Q: The target is the archaeal large ribosomal subunit protein uL24: MVTSSQPRKQRKYRYNAPLHIKSKFMTANLSEDLKKKYSKRSARVIVGDVVKIMRGDHAGTEGKVREVDVKREHVTVEGVSVAKADGKEEARPIHPSNLMITKLNLEDEKRVASLERK

The starting binder is: QSEEERERNEREIYYLLYYMADLLDDFMETDDRRLKKQILRDFREYFRELEERRPEDDEEYESLYRMAERTLRDMERDLQ

Folding the sequences together gives this model.
Amino acid sequence: MVTSSQPRKQRKYRYNAPLHIKSKFMTANLSEDLKKKYSKRSARVIVGDVVKIMRGDHAGTEGKVREVDVKREHVTVEGVSVAKADGKEEARPIHPSNLMITKLNLEDEKRVASLERK
Amino acid sequence: QSEEERERNEREIYYLLYYMADLLDDFMETDDRRLKKQILRDFREYFRELEERRPEDDEEYESLYRMAERTLRDMERDLQ
């Protein structure tokens, strides 16, 4: 006594694996305006996005993303640096979980397609 | 052959995988068969681009590639 609908639920659980992949890909929350515009909570941070730092010593600072380091899972933001012991400034690496995207870089067609798909 | 080329390729691979994951999320959230078919076409295209960027001796890439391949086959089965 097996109904054909039972295997369908099990396949749906298998599809949840991509959420694990997504956690590796530099996601940051969208601002409230952007959430409303695109009906999405978050997006991958890419070079050229404007972000606001939400936590830490630089909380409240807003700037353009300059570099994305996917291996180290950090980004650097224009105007956000730390002084080194020798007095030189080095761009502070920031984890995307501490960022909010306030303006999206829309030059990438794949990104636009992803954002606009409902 | 530069380190810059290798790093750029790695970044493109991660962006592709992200866009493929977004396609899967949308595939799972819609009941519109026409939209599911369009999403699958895009997923296949991105998967082909992923294959084209295969780096040498990269265990992490191979793991992610197999996951993407399984996802593609599952989406195909869902639509027939």

A: All structures and outcomes here are computed predictions, and none has been tested by experiment.

Q: What does p.Tyr19Gln do in the binder's first helix?

A: The modelled interaction gets weaker. Tyr19 hydrogen-bonds to target Asp108 and rests against Lys110 and Arg111, whereas glutamine keeps only Arg111. The binder shifts, gaining some contacts and losing others. The smaller side chain probably cannot span this patch.

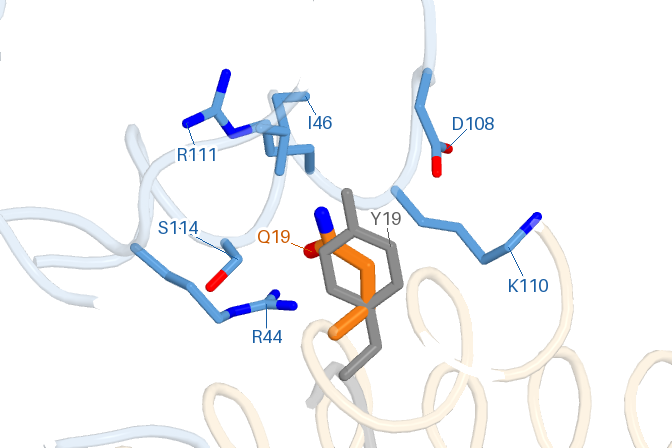
Binder p.Tyr19Gln, old side chain gray and new orange, with target Asp108, Lys110 and Arg111 in blue. Dashes in these pictures mark polar contacts in a single prediction; the text follows the consensus of the predictions, so the two can differ.

Q: And p.Ala21Gln, in the same helix?

A: The modelled interaction is about the same. Alanine has no steady partner, and although the pose shifts, glutamine only grazes target Leu19 and His20.

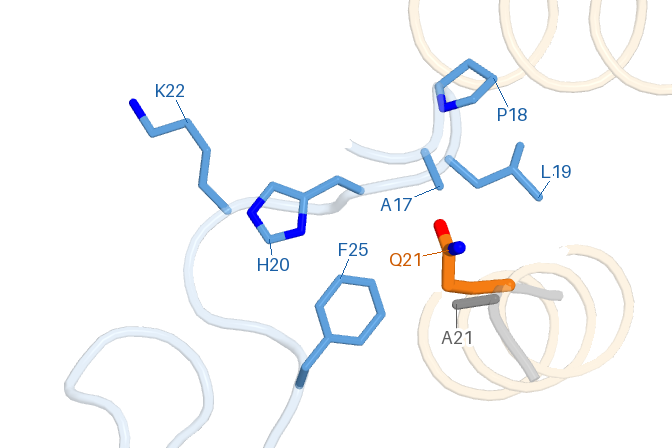
Binder p.Ala21Gln with target Leu19 and His20.

Q: What about removing a hydroxyl with p.Tyr14Phe?

A: Predicted strength hardly changes. Either ring lies against target Val70, so the hydroxyl seems dispensable. The pose moves, taking binder Leu24 and Met28 off target Tyr15.

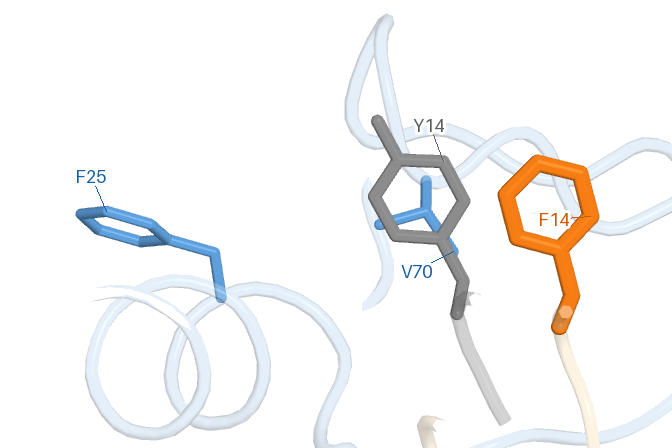
Binder p.Tyr14Phe with target Phe25 and Val70.

Q: How does p.Tyr18Arg fare?

A: The modelled interaction becomes much weaker. Tyrosine sits against target Phe25 and Arg44, but with arginine the binder cannot be placed reliably. Losing the ring and bringing positive charge near Arg44 may both hurt.

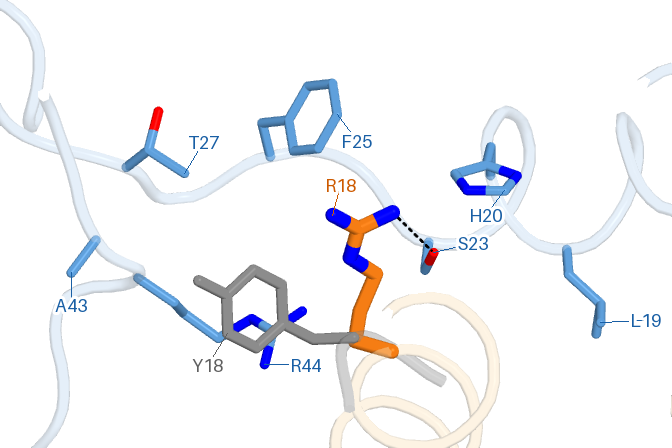
Binder p.Tyr18Arg with target Phe25 and Arg44.

Q: What happens with p.Tyr19Asp?

A: It greatly weakens the modelled interaction, leaving no trustworthy pose. Like glutamine, aspartate lacks the ring that meets target Lys110 and Arg111. It may also repel Asp108, tyrosine's hydrogen-bond partner, which could explain the heavier loss.

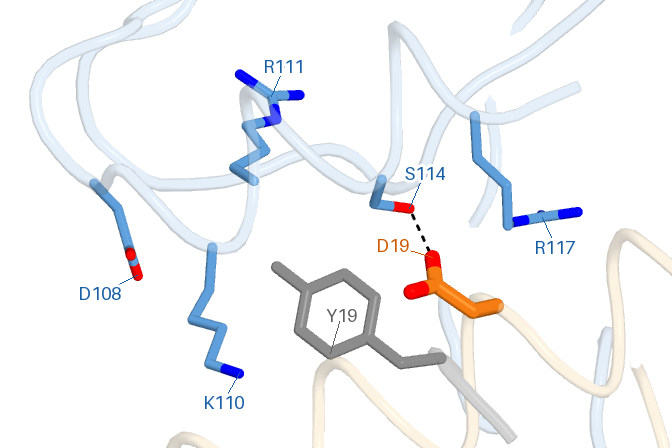
Binder p.Tyr19Asp with target Asp108, Lys110 and Arg111.

Q: And p.Asp26Phe, further along that helix?

A: The modelled interaction holds level. Phenylalanine gives up a salt bridge to target Arg117 but still lies against it and also reaches Lys118, perhaps an even trade.

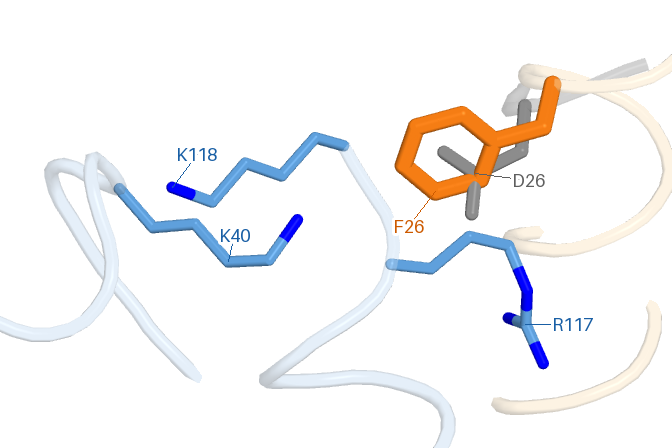
Binder p.Asp26Phe with target Arg117 and Lys118.

Q: What does p.Ile39Arg do in the second helix?

A: There is little change in predicted strength. Both side chains contact target Arg117, though arginine brings like charges together. In the shifted pose, binder Asp22 forms a salt bridge with Arg117, possibly offsetting the repulsion.

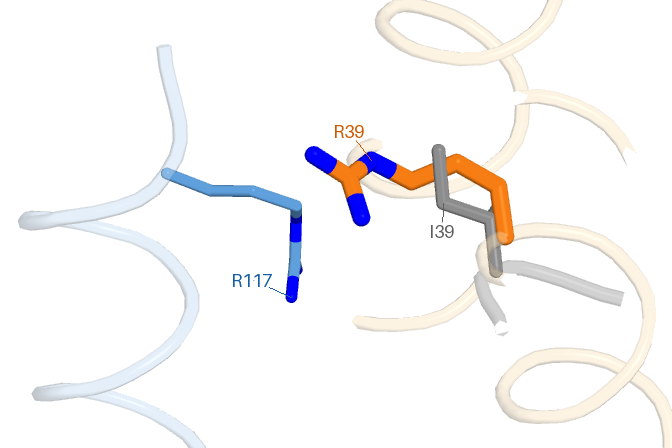
Binder p.Ile39Arg with target Arg117.

Q: And p.Tyr46Phe, also in the second helix?

A: The modelled interaction gets far weaker. Tyr46 leans on target Lys110, and with phenylalanine the binder's placement becomes uncertain. The hydroxyl appears important, but that contact does not explain why.

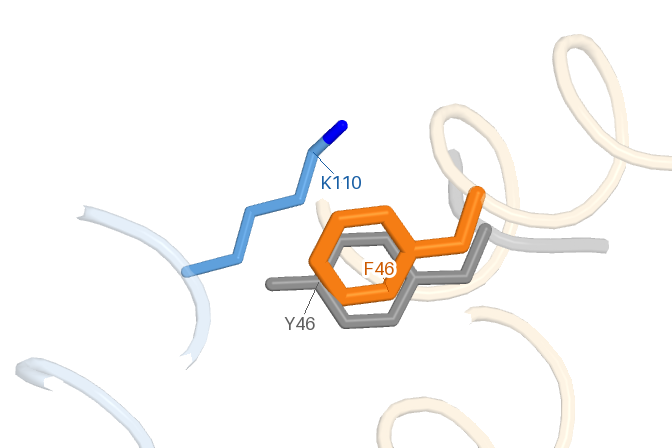
Binder p.Tyr46Phe with target Lys110.

Q: Back in the first helix, what about p.Leu23Ile?

A: This weakens the modelled interaction. Leucine rests against target Arg117, while isoleucine only brushes it, even as binder Tyr19 gains contact with target Ser114. Both are hydrophobic and equal in size, so shape probably matters.

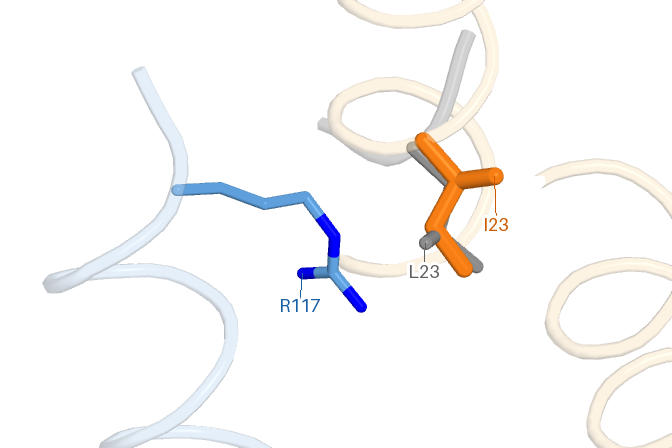
Binder p.Leu23Ile with target Arg117.

Q: What comes of p.Tyr18Trp?

A: The modelled interaction gets stronger, and this design replaces the start as the baseline. Tryptophan keeps target Arg44 and exchanges Phe25 for Met26 and Val70, so its larger ring plausibly covers this partly hydrophobic patch better. As the pose adjusts, binder Asp22 gains a salt bridge to Arg44.

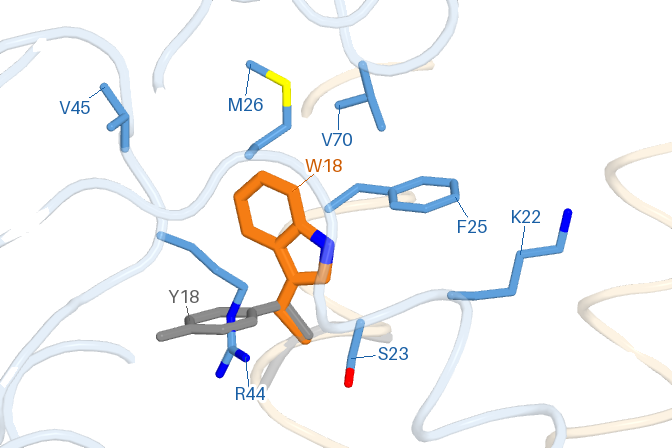
Binder p.Tyr18Trp with target Phe25, Met26, Arg44 and Val70.

Q: How does p.Asp22Ser compare with that baseline?

A: Its modelled interaction is much weaker. Serine keeps the hydrogen bond to target Ser114 and adds one to Arg117, but loses the Arg44 salt bridge and the packing against Ser114. Neutral hydrogen bonds apparently cannot replace a negative charge near these arginines.

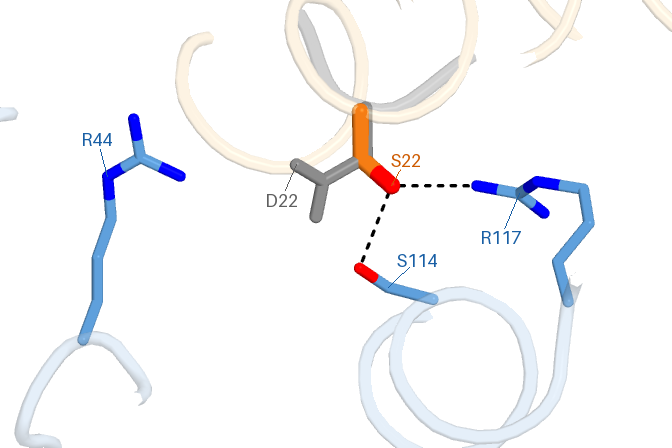
Binder p.Asp22Ser with target Arg44, Ser114 and Arg117.

Q: And p.Leu24Ser, nearby?

A: It strengthens the modelled interaction and joins Trp18 in the baseline. Leucine only skims target Leu19, and serine only skims Arg14, so direct contacts do not explain the gain. It may come from the shifted pose, in which binder Ile39 meets target Arg117 and binder Asp74 leaves target Tyr15.

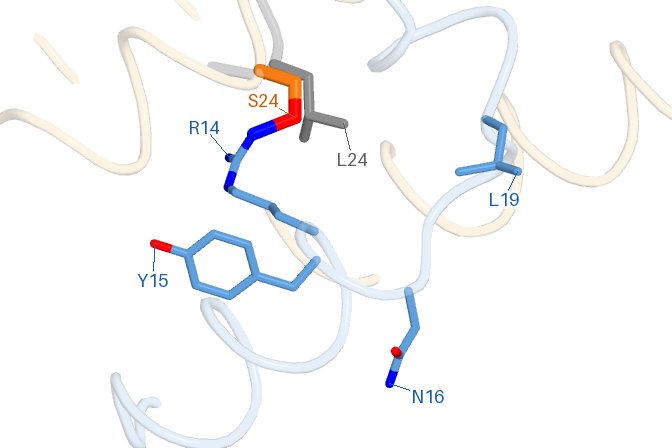
Binder p.Leu24Ser with target Arg14 and Leu19.

Q: What about reversing a first-helix charge with p.Glu12Arg?

A: The modelled interaction grows stronger, and the baseline takes on this mutation too. Glutamate has no steady partner, whereas arginine forms a salt bridge with target Asp108, despite the like charge of nearby Lys110. A shift in pose may also help: binder Tyr14 meets target Ile21, Trp18 hydrogen-bonds to that residue's backbone, and binder Glu45 pairs with Lys110.

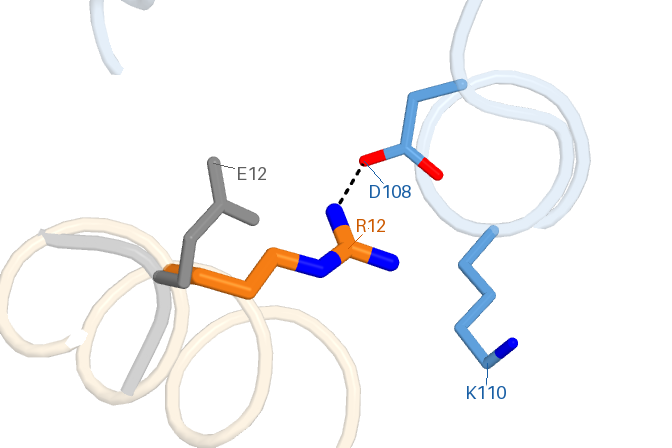
Binder p.Glu12Arg with target Asp108 and Lys110.

Q: How does the trial of p.Tyr15His go, one helical turn along?

A: The result is a far weaker modelled interaction. Histidine still contacts target Ile46 but loses tyrosine's hydrogen bond to the Val47 backbone, probably for lack of reach. Binder Arg11 also comes off target Val47 and Val68, and binder Glu10 stops packing against target Lys71.

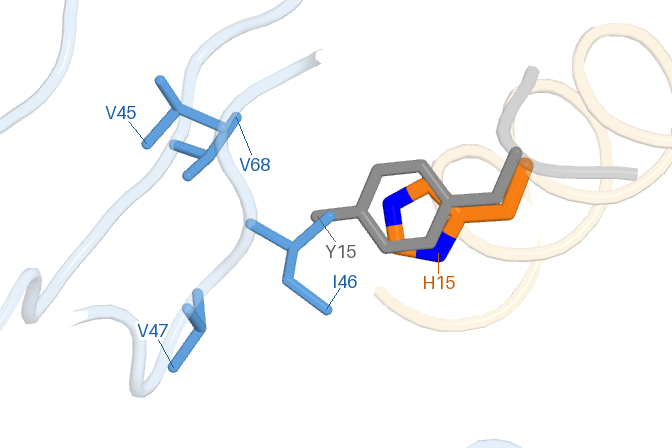
Binder p.Tyr15His with target Ile46, Val47 and Val68.

Q: What does p.Asp74Asn do in the third helix?

A: It leaves the modelled interaction essentially unchanged. On this baseline, neither side chain makes lasting contact with the target.

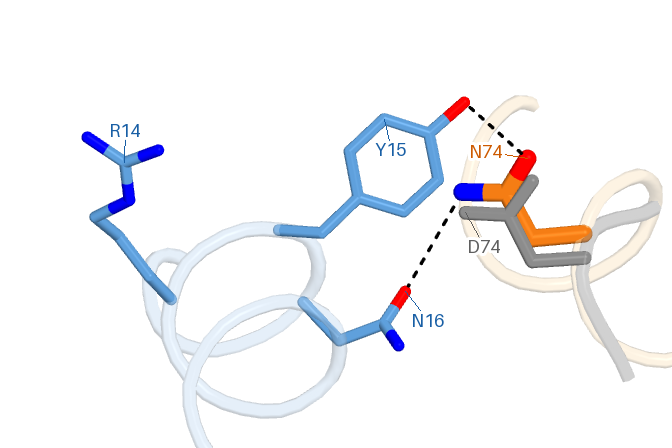
Binder p.Asp74Asn with target Arg14, Tyr15 and Asn16.

Q: And p.Arg11Leu, in the first helix?

A: Predicted strength stays much the same. Leucine keeps target Val68 but loses Val47, and binder Glu10 again loses its packing against target Lys71. Those two losses therefore seem unlikely to explain the p.Tyr15His result.

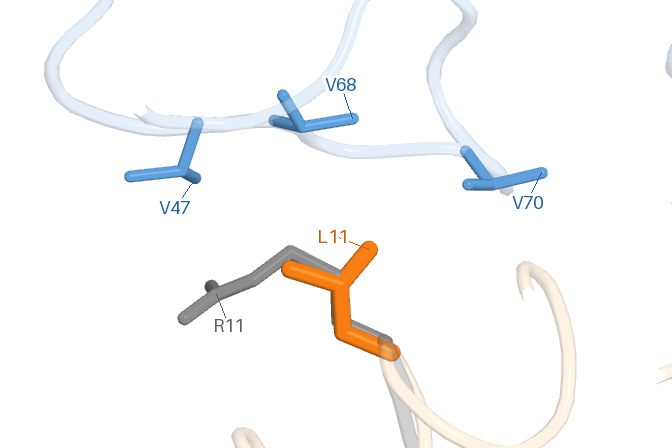
Binder p.Arg11Leu with target Val47 and Val68.

Q: What about p.Met67Leu, in the third helix?

A: The modelled interaction is comparable. Both hydrophobic side chains rest on target Pro18, which seems to accept either.

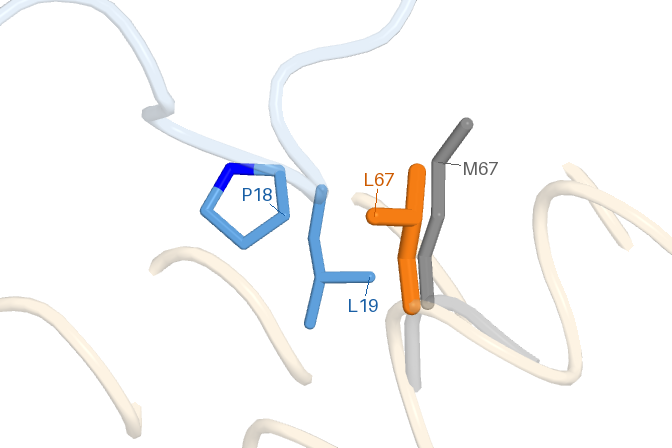
Binder p.Met67Leu with target Pro18 and Leu19.

Q: How does p.Trp18Lys fare?

A: The modelled interaction weakens sharply, and no dependable pose emerges. Tryptophan contacts target Ser23, Met26, Arg44 and Val70 and hydrogen-bonds to the Ile21 backbone. As with arginine, a flexible positive chain seems a poor substitute for a ring here.

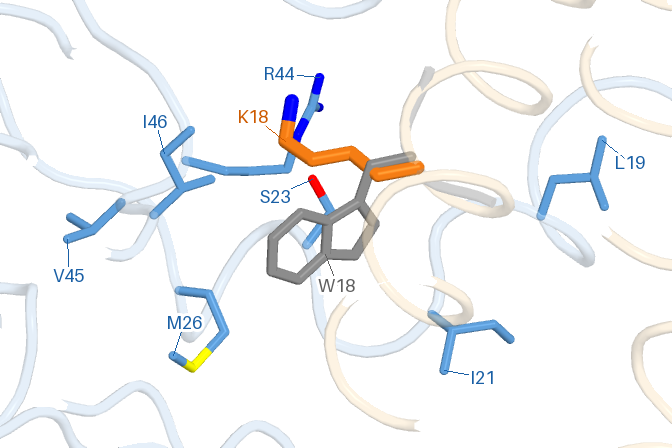
Binder p.Trp18Lys, laid onto the earlier design's pose, with target Ile21, Ser23, Met26 and Arg44.

Q: And p.Leu23Tyr?

A: It makes the modelled interaction much weaker. Tyrosine keeps leucine's contact with target Arg117, adds Ala113 and Ser114, and hydrogen-bonds to the Ser114 backbone. Other contacts form too, but binder Glu10, Tyr14 and Leu16 lose their packing against target Lys71, Ile21 and Lys110, respectively. The bulkier ring may disturb the fit further along the helix.

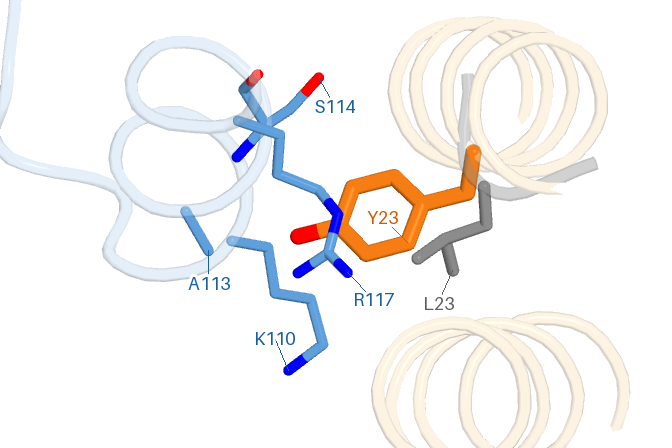
Binder p.Leu23Tyr with target Ala113, Ser114 and Arg117.

Q: Which design is best overall?

A: The one carrying p.Glu12Arg/p.Tyr18Trp/p.Leu24Ser. Its modelled interaction is far stronger than the starting binder's, and its interface is predicted with confidence.

Its sequence is: QSEEERERNERRIYYLLWYMADLSDDFMETDDRRLKKQILRDFREYFRELEERRPEDDEEYESLYRMAERTLRDMERDLQ

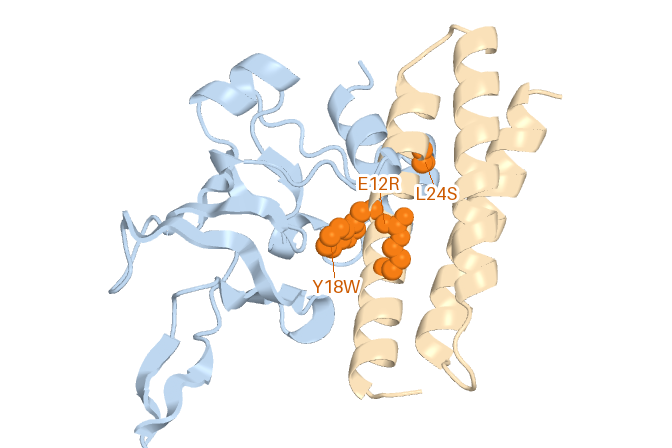
The whole final complex, target pale blue and binder pale orange, with the side chains of p.Glu12Arg/p.Tyr18Trp/p.Leu24Ser as orange spheres.

Q: What does this target want from a binder?

A: The predictions favor a first helix with an aromatic core flanked by complementary charges. Binder Trp18 covers target Met26, Arg44 and Val70, binder Tyr15 reaches the target's Val47 backbone, and binder Tyr19 spans target Asp108, Lys110 and Arg111. On either side, binder Arg12 pairs with target Asp108, and binder Asp22 with target Arg44. They also favor leucine at binder position 23 against target Arg117, tyrosine at 46 against target Lys110 and, for less clear reasons, serine over leucine at 24.

In the binder, they argue against positive side chains at 18, smaller polar ones at 15 or 19, losing the charge at 22, reshaping 23 and removing the hydroxyl at 46. Positions 11, 14, 21, 26, 39, 67 and 74 each tolerate the one substitution tried. Extra contacts alone, as p.Leu23Tyr shows, do not ensure stronger predicted binding.